# Substitutions in a nanobody against a STAS/SEC14 domain-containing protein

The target is a STAS/SEC14 domain-containing protein from Oceanospirillales.

Target sequence: MLSILPDTAGDLIVVQASDSLTADDYKDVLVPLIEEKLPTYGPLRVVIYLDPSFTGMEAGAIWEDAKLGLSHTEDFLRVALVGGPDWIEWATKLGNHLIKGETQHFEERQFLQALHWVDDAKA

Starting nanobody, numbered sequentially along the chain: QLQLVESGGGLVQPGGSLRLSCEASGFTLRGSLTFWYRQAPGKQRELVAFIGSEDSPSYADSVKGRFTISRDNAKNTVYLQMNSLRPEDTAIYYCVTGVRSGRTSETYWGKGTPVTVSS

The predicted pose of the binder on its target:
């Protein structure tokens, strides 16, 4: 499940990922938000907070995530993944190979540091 | 009826301490994300502390080491312990939580509690 968090504004998208991510989470929540913001704000900054209840991604969600990265390689300046299980480092590496911007993993206690890092003007 | 009520603000001398409370009614804070924002006169609202669904905290660099966020699920309350207060901490402090409803979330803001740090 993806839930939009209150820090989402302008070129910044902040979402919580909980339980299992589905293809519909990407199609109904993340993709529409990205497509709404891109024309107005240009390349985006994303923070994904992985809730402790987060268990993984369905195959459909993995496919939608890959399609989003491949179709938008220059549309993300920074992507922060916060918390999550040990395999999140592979998702970080994949993001760095799929998009031109930076993808970085942060510990759960570093949520505010992740917010500052994506907002940094160094792109 | 869903609401958040902040309390514990007031006037304190520099170096002093305050404990802010954020009590939820009509929903449980357990399993929710809770944010403390502050807004000083003439400044943009600033996120200063966050507590995750399993009590994992995060802090802005400006308050790290001085502020502690915690949650008491039995009292359905989140606390912000503010130590070593400085005049720069003067602001209205807001408690904010996101409550999930199916595939959507709603954001609830408290009305704010004023904190003044002055001699």

All structures and outcomes here are computed predictions about the interface, and none has been checked by experiment.

1. What does Phe50Val + Ser58Thr do to the starting nanobody, the first template? In CDR2, Phe50 rests against target Tyr49 and Phe111, while Ser58 hydrogen-bonds to the backbone of target Arg109, Phe111 and Leu112. Result: The design ranks far lower, with no reliable binding pose. Lost aromatic packing or crowding at the target backbone could be responsible, but the effects cannot be separated.

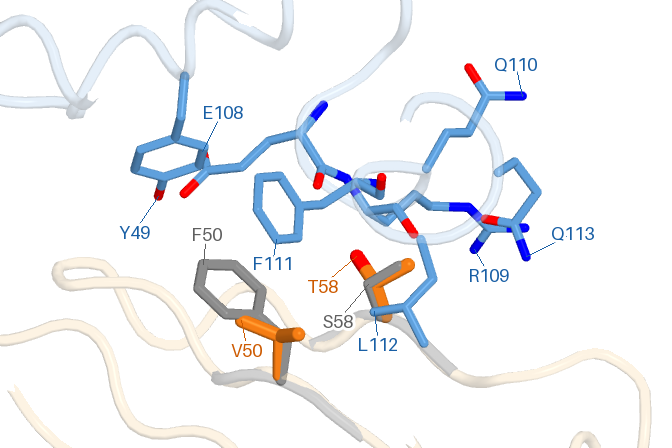
Phe50Val + Ser58Thr laid onto the template's pose, with old side chains gray, new ones orange, and target Tyr49 and Glu108 through Gln113 blue. The close-ups each come from a single predicted structure, whose polar contacts are dashed; the text counts only contacts that most of the models share.

2. How does Leu33His fare in CDR1, where the leucine contacts target Leu5, Gln16 and Tyr49? Result: It is predicted to bind far worse, and the nanobody cannot be placed with confidence. A polar ring probably suits this largely nonpolar patch less well than leucine.

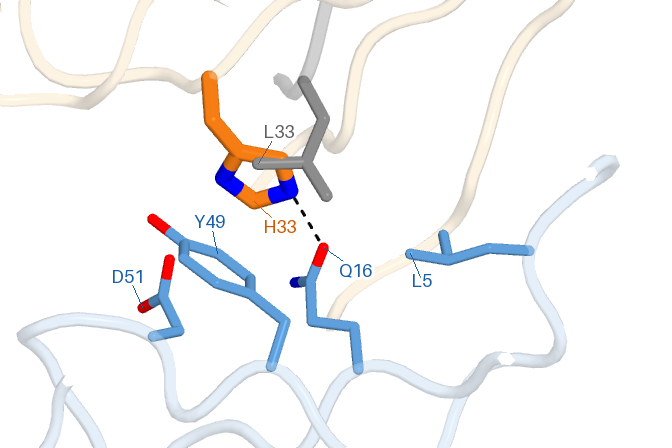
Leu33His with target Leu5, Gln16, Tyr49 and Asp51.

3. Binder Ser56, in CDR2, lies against target Glu108. What follows from Ser56Thr? Result: This design ranks higher and becomes the template. Thr56 hydrogen-bonds to target Glu108 and packs against both it and Arg109. The added methyl group probably supplies extra contact while helping to orient the hydroxyl.

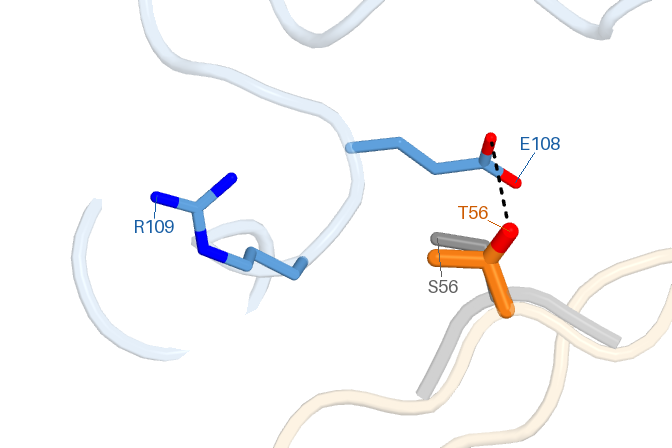
Ser56Thr with target Glu108 and Arg109.

4. What if Leu33Ile rearranges the binder side chain that meets target Leu5, Gln16 and Tyr49? Result: The design ranks far lower and yields no dependable model of the complex. Isoleucine matches leucine in size and is also hydrophobic, but it branches closer to the backbone, so shape appears to matter here.

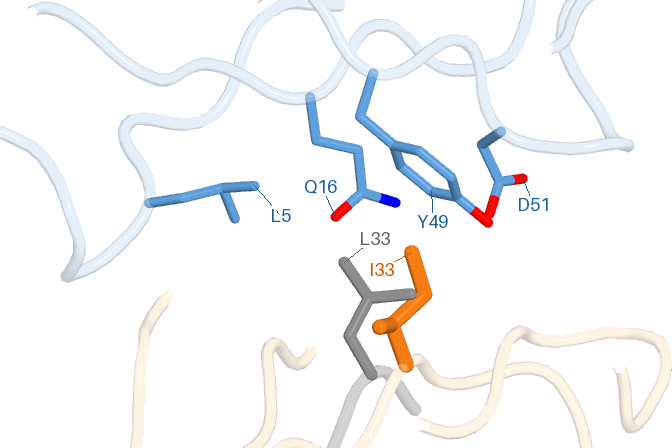
Leu33Ile beside target Leu5, Gln16, Tyr49 and Asp51.

5. Phe50Leu puts an aliphatic side chain in place of the binder ring that touches target Tyr49 and Phe111. How does it compare? Result: Predicted binding is far worse. Leu50 reaches target Phe111 and Leu112 but misses Tyr49, and binder Ser58 stops packing on target Phe111. The broad phenyl ring seems better able to span the target's aromatic pair.

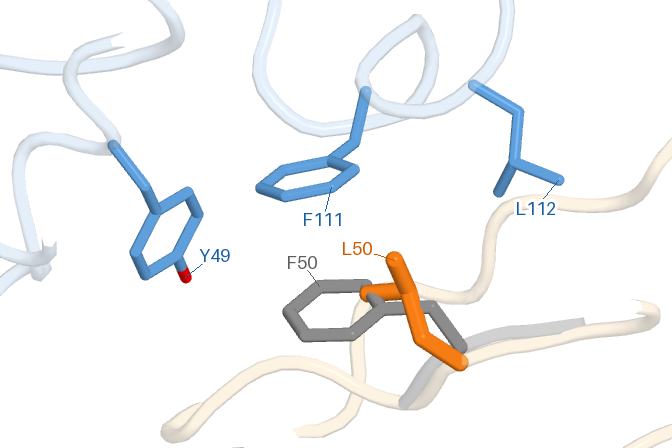
Phe50Leu with target Tyr49, Phe111 and Leu112.

6. What is the effect of Ser58Trp, at the binder serine that hydrogen-bonds to the backbone of target Arg109, Phe111 and Leu112? Result: It ranks far below the template, and its position on the target is uncertain. Tryptophan lacks the hydroxyl and is probably too large to sit so close to the target's main chain.

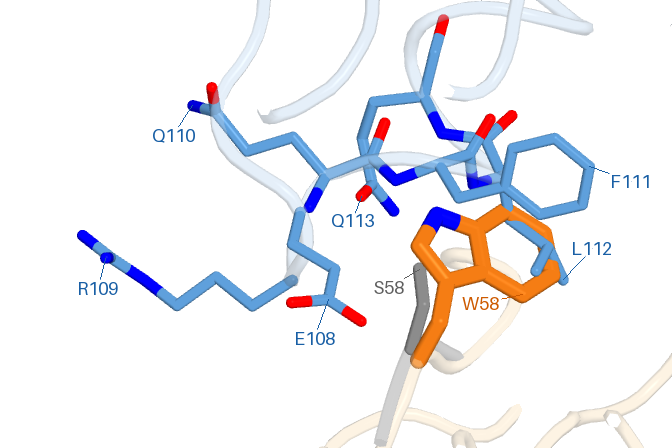
Ser58Trp laid onto the template's pose, with target Glu108 through Gln113.

7. In CDR2, binder Ser53 hydrogen-bonds to target Asp51, and binder Glu54 leans on target Pro52. What happens with Ser53Val + Glu54Met? Result: The pair is predicted to bind much worse. Both new side chains touch target Pro52, and Val53 also meets Asp51, but without a hydrogen bond. Setting a nonpolar group against that carboxylate is a plausible cost, though neither substitution is tested alone.

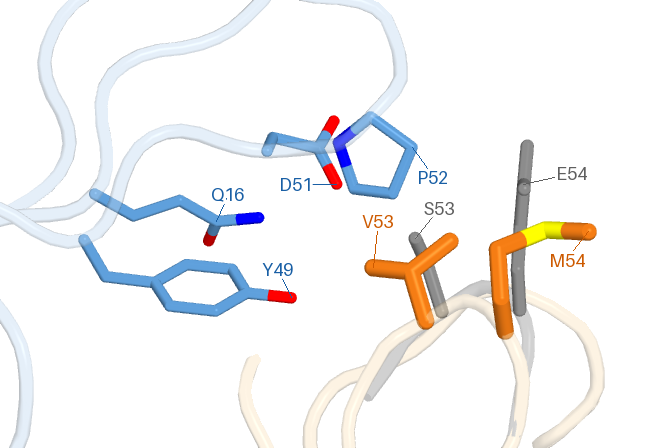
Ser53Val + Glu54Met with target Gln16, Tyr49, Asp51 and Pro52.

8. Where does Arg103Thr rank, given that this CDR3 arginine only grazes target Met1 and Thr22 in the template? Result: It ranks about level, and the template stays. Thr103 brushes target Met1 and Leu2, which suggests that neither side chain contributes much.

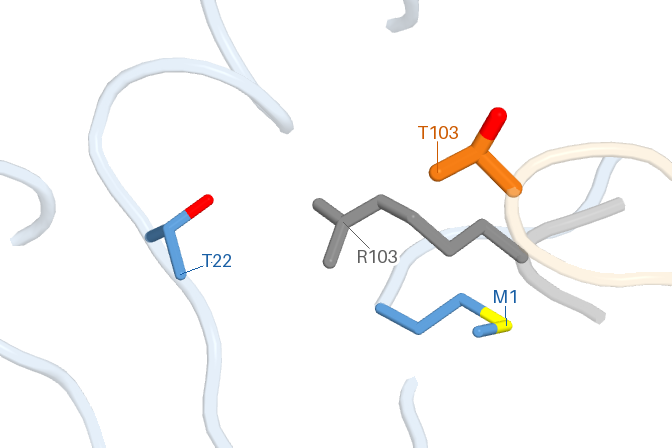
Arg103Thr near target Met1 and Thr22.

9. Binder Thr56 hydrogen-bonds to target Glu108 and contacts Arg109. What does Thr56Arg bring? Result: The design ranks far lower, with no convincing pose. Although arginine could in principle pair with target Glu108, it may be too long for the space or be repelled by target Arg109.

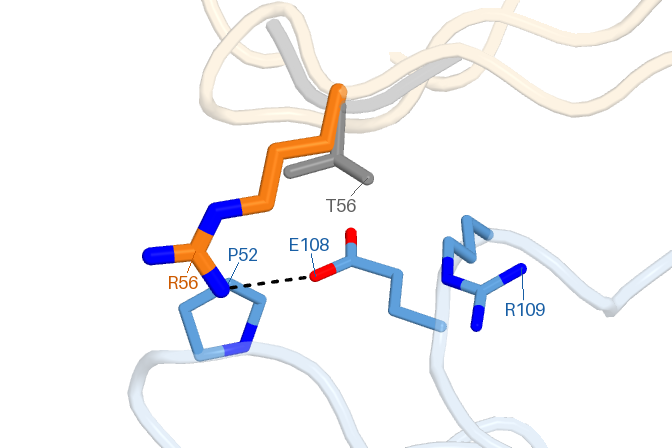
Thr56Arg with target Pro52, Glu108 and Arg109.

10. How does the interface respond to Thr107Trp in CDR3, where the threonine touches target Pro6? Result: The design is predicted to bind better and takes over as the template. Trp107 covers target Leu5 and Pro6 and hydrogen-bonds to the backbone of Ile4. In this template, the indole's wide face and NH donor appear to suit the target's N-terminal stretch.

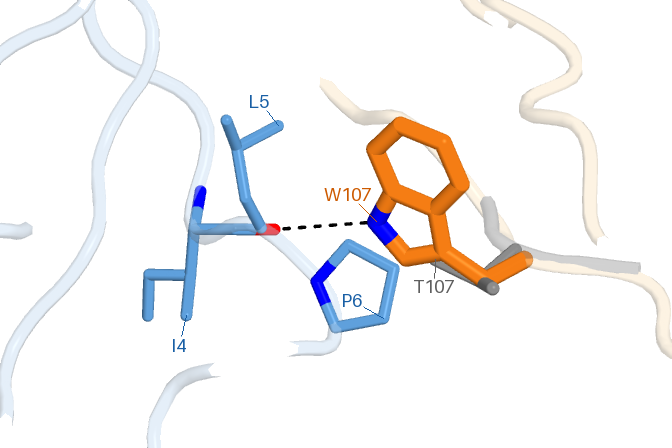
Thr107Trp with target Ile4, Leu5 and Pro6.

11. Binder Pro57, in CDR2, makes only glancing contact with target Arg109. What comes of Pro57Tyr? Result: Predicted binding is much worse. Tyr57 has the same faint contact with target Arg109, so the contacts do not explain the drop.

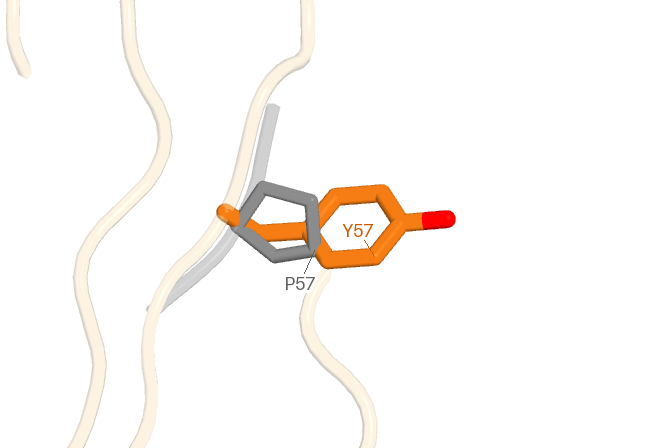
Pro57Tyr, with no target residue close enough to be drawn.

12. What about Gly98His + Trp107Thr in CDR3? Gly98 has no consistent target contact, while Trp107 lies over target Leu5 and Pro6 and bonds to the Ile4 backbone. Result: The design ranks higher and is the new template. His98 hydrogen-bonds to target Ser3 and packs against Leu5, and Thr107 touches target Pro6. Binder Arg100 also gains packing on target Ser18 and a hydrogen bond to target Ser53. Because only His98 distinguishes this sequence from design 3, it accounts for the gain over that design, probably by filling space that glycine leaves empty.

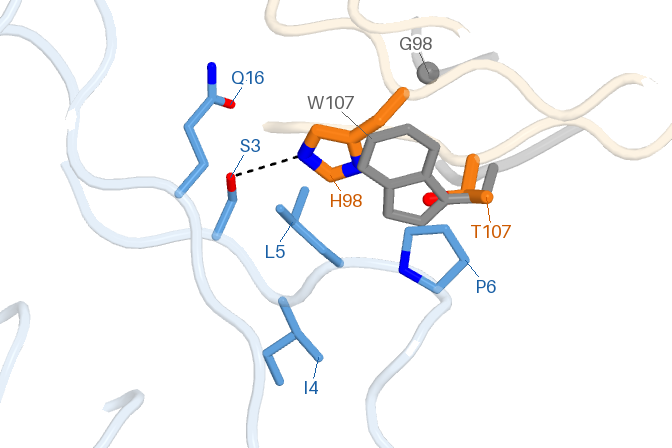
Gly98His + Trp107Thr with target Ser3, Ile4, Leu5, Pro6 and Gln16.

13. Binder Phe50 contacts target Tyr49 and Phe111, and binder His98 engages target Ser3 and Leu5. How does Phe50Tyr + His98Met perform? Result: It ranks lower. Tyr50 keeps the aromatic contacts and adds a hydrogen bond to target Tyr49, while Met98 touches target Ser3, Leu5 and Gln16 without hydrogen bonding. Binder Leu33 and Phe35 lose target Leu5, and binder Arg100 loses its bond to target Ser53. Removing histidine's polar anchor may be the cause, but Tyr50 could contribute too.

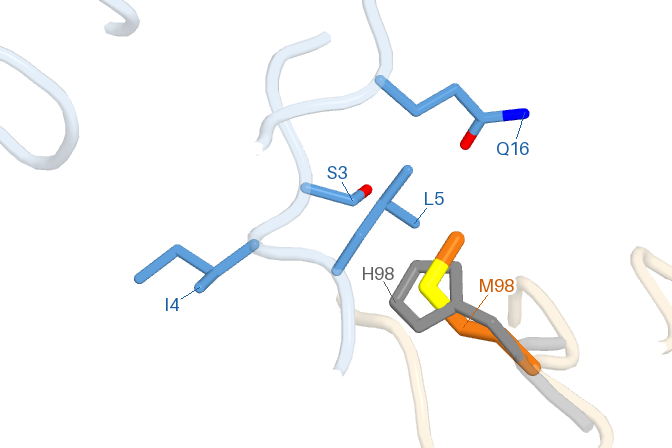
His98Met with target Ser3, Ile4, Leu5 and Gln16.

14. With His98 in the template, what does Thr107Tyr do at the binder position resting on target Pro6? Result: The design is predicted to bind worse. Tyr107 packs along target Ile4, Leu5 and Pro6 and bonds to the backbone of Ile4 and Leu5. However, binder His98 loses its bond to target Ser3, binder Val96 leaves target Pro6, and binder Phe35 leaves target Phe111. Tryptophan helps here alongside Gly98, so a large ring may compete with His98 for the same stretch of target.

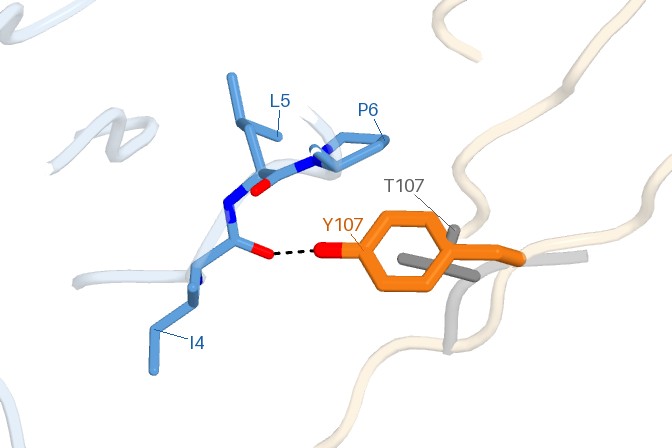
Thr107Tyr against target Ile4, Leu5 and Pro6.

15. How do the charge changes of Ser58Lys + Arg100Glu play out? Binder Ser58 bonds to the target backbone around Phe111. Arg100, in CDR3, forms salt bridges with target Asp19 and Asp51, hydrogen-bonds to target Ser18 and Ser53, and touches Met1. Result: The combination ranks lower. Lys58 forms a salt bridge with target Glu108 and packs against Tyr49, Arg109 and Phe111, but the backbone bonds disappear. Glu100 hydrogen-bonds to target Ser3 and Ser18 and cannot pair with the aspartates. The new contacts seem not to repay these losses, although each substitution's share is unknown.

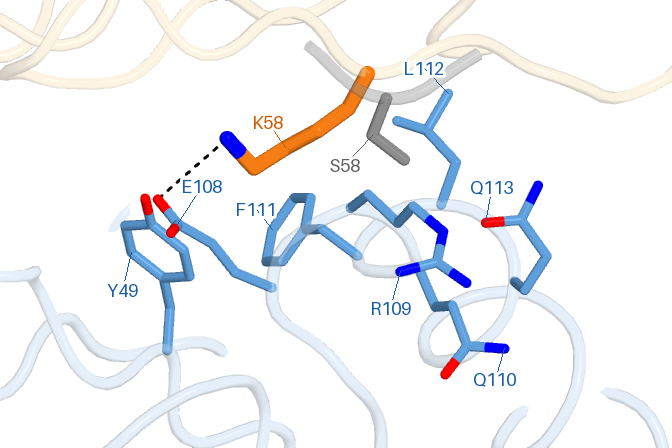
Ser58Lys with target Tyr49 and Glu108 through Gln113.

16. What happens when Pro57Arg replaces the binder proline that skims target Arg109? Result: Predicted binding is essentially unchanged, and the template keeps proline. Arg57 scarcely reaches target Arg109 either. Proline itself thus appears dispensable, and the drop in design 11 probably reflects something about tyrosine.

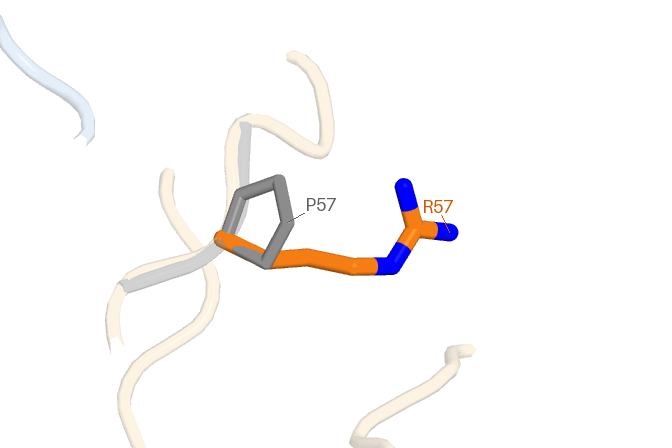
Pro57Arg, with no target residue within drawing distance.

17. Binder Gly52, in CDR2, is only marginally in contact with target Tyr49 and Glu108. How does Gly52Met fare? Result: It ranks below the template. Met52 packs against target Tyr49, Glu108 and Phe111, but binder Phe50 loses target Tyr49 and binder Phe35 loses target Phe111. The added side chain probably displaces existing aromatic packing.

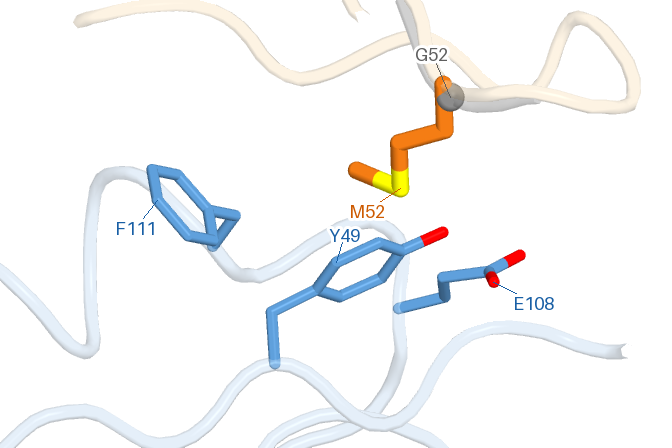
Gly52Met with target Tyr49, Glu108 and Phe111.

18. What is the outcome of Phe50Tyr + Tyr59Leu in CDR2, where Phe50 meets target Tyr49 and Phe111 and the backbone of Tyr59 bonds to target Gln113? Result: The design is predicted to bind worse. Tyr50 retains the ring contacts, hydrogen-bonds to target Tyr49 and reaches Leu112, while Leu59 preserves the backbone bond. These contacts do not account for the decline. Both designs containing Tyr50 rank lower, but neither isolates it.

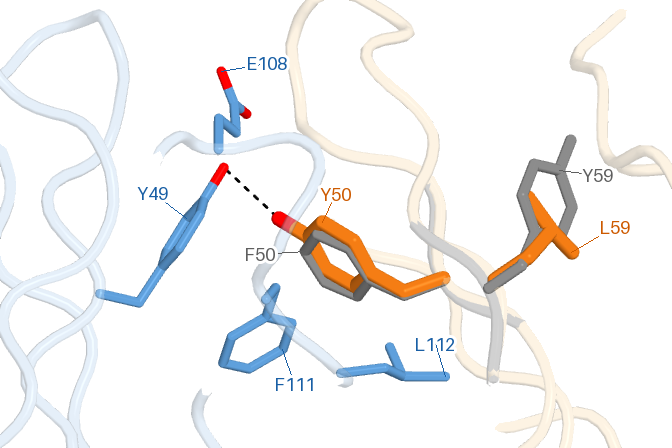
Phe50Tyr + Tyr59Leu with target Tyr49, Glu108, Phe111 and Leu112.

The best of the series is design 12, which carries Ser56Thr + Gly98His. It ranks far higher than the starting nanobody, and its interface is predicted with confidence.

Its sequence: QLQLVESGGGLVQPGGSLRLSCEASGFTLRGSLTFWYRQAPGKQRELVAFIGSEDTPSYADSVKGRFTISRDNAKNTVYLQMNSLRPEDTAIYYCVTHVRSGRTSETYWGKGTPVTVSS

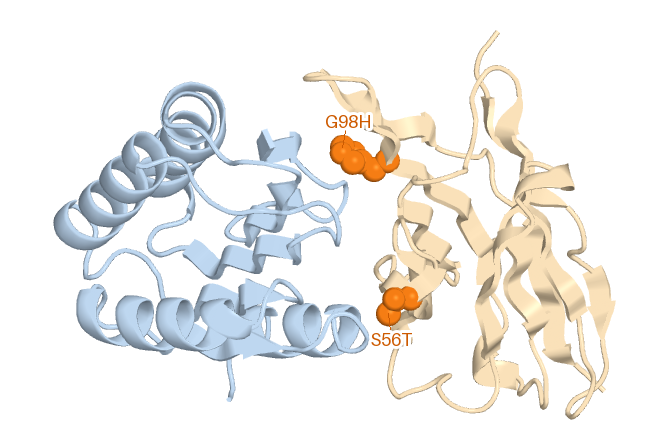
The whole complex, with the target pale blue, the binder pale orange, and binder Thr56 and His98 as orange spheres.

Against this target, the predictions favor a closely fitted hydrophobic center: binder Leu33 against target Leu5, Gln16 and Tyr49, and binder Phe50 across target Tyr49 and Phe111. Binder Phe35, Leu47 and Val96 extend that packing, and binder Tyr37 and Asp61 hydrogen-bond to target Asp7 and Gln113 respectively, though none of these is varied.

Around the center, the predictions favor small hydroxyl side chains in CDR2, with Thr56 beside target Glu108, Ser58 against the target backbone and, on less direct evidence, Ser53 at target Asp51. In CDR3 they favor His98 at target Ser3 and Leu5, accompanied by a small Thr107, and probably a positive Arg100 facing target Asp19 and Asp51. The binder tolerates threonine at 103 and arginine at 57.

The predictions argue against histidine or isoleucine at binder position 33, removal of the ring at 50, large side chains at 52, 56 or 58, and tyrosine at 57 or, alongside His98, at 107. Even a conservative substitution can be costly at the center, and added contacts tend not to help when they displace existing ones.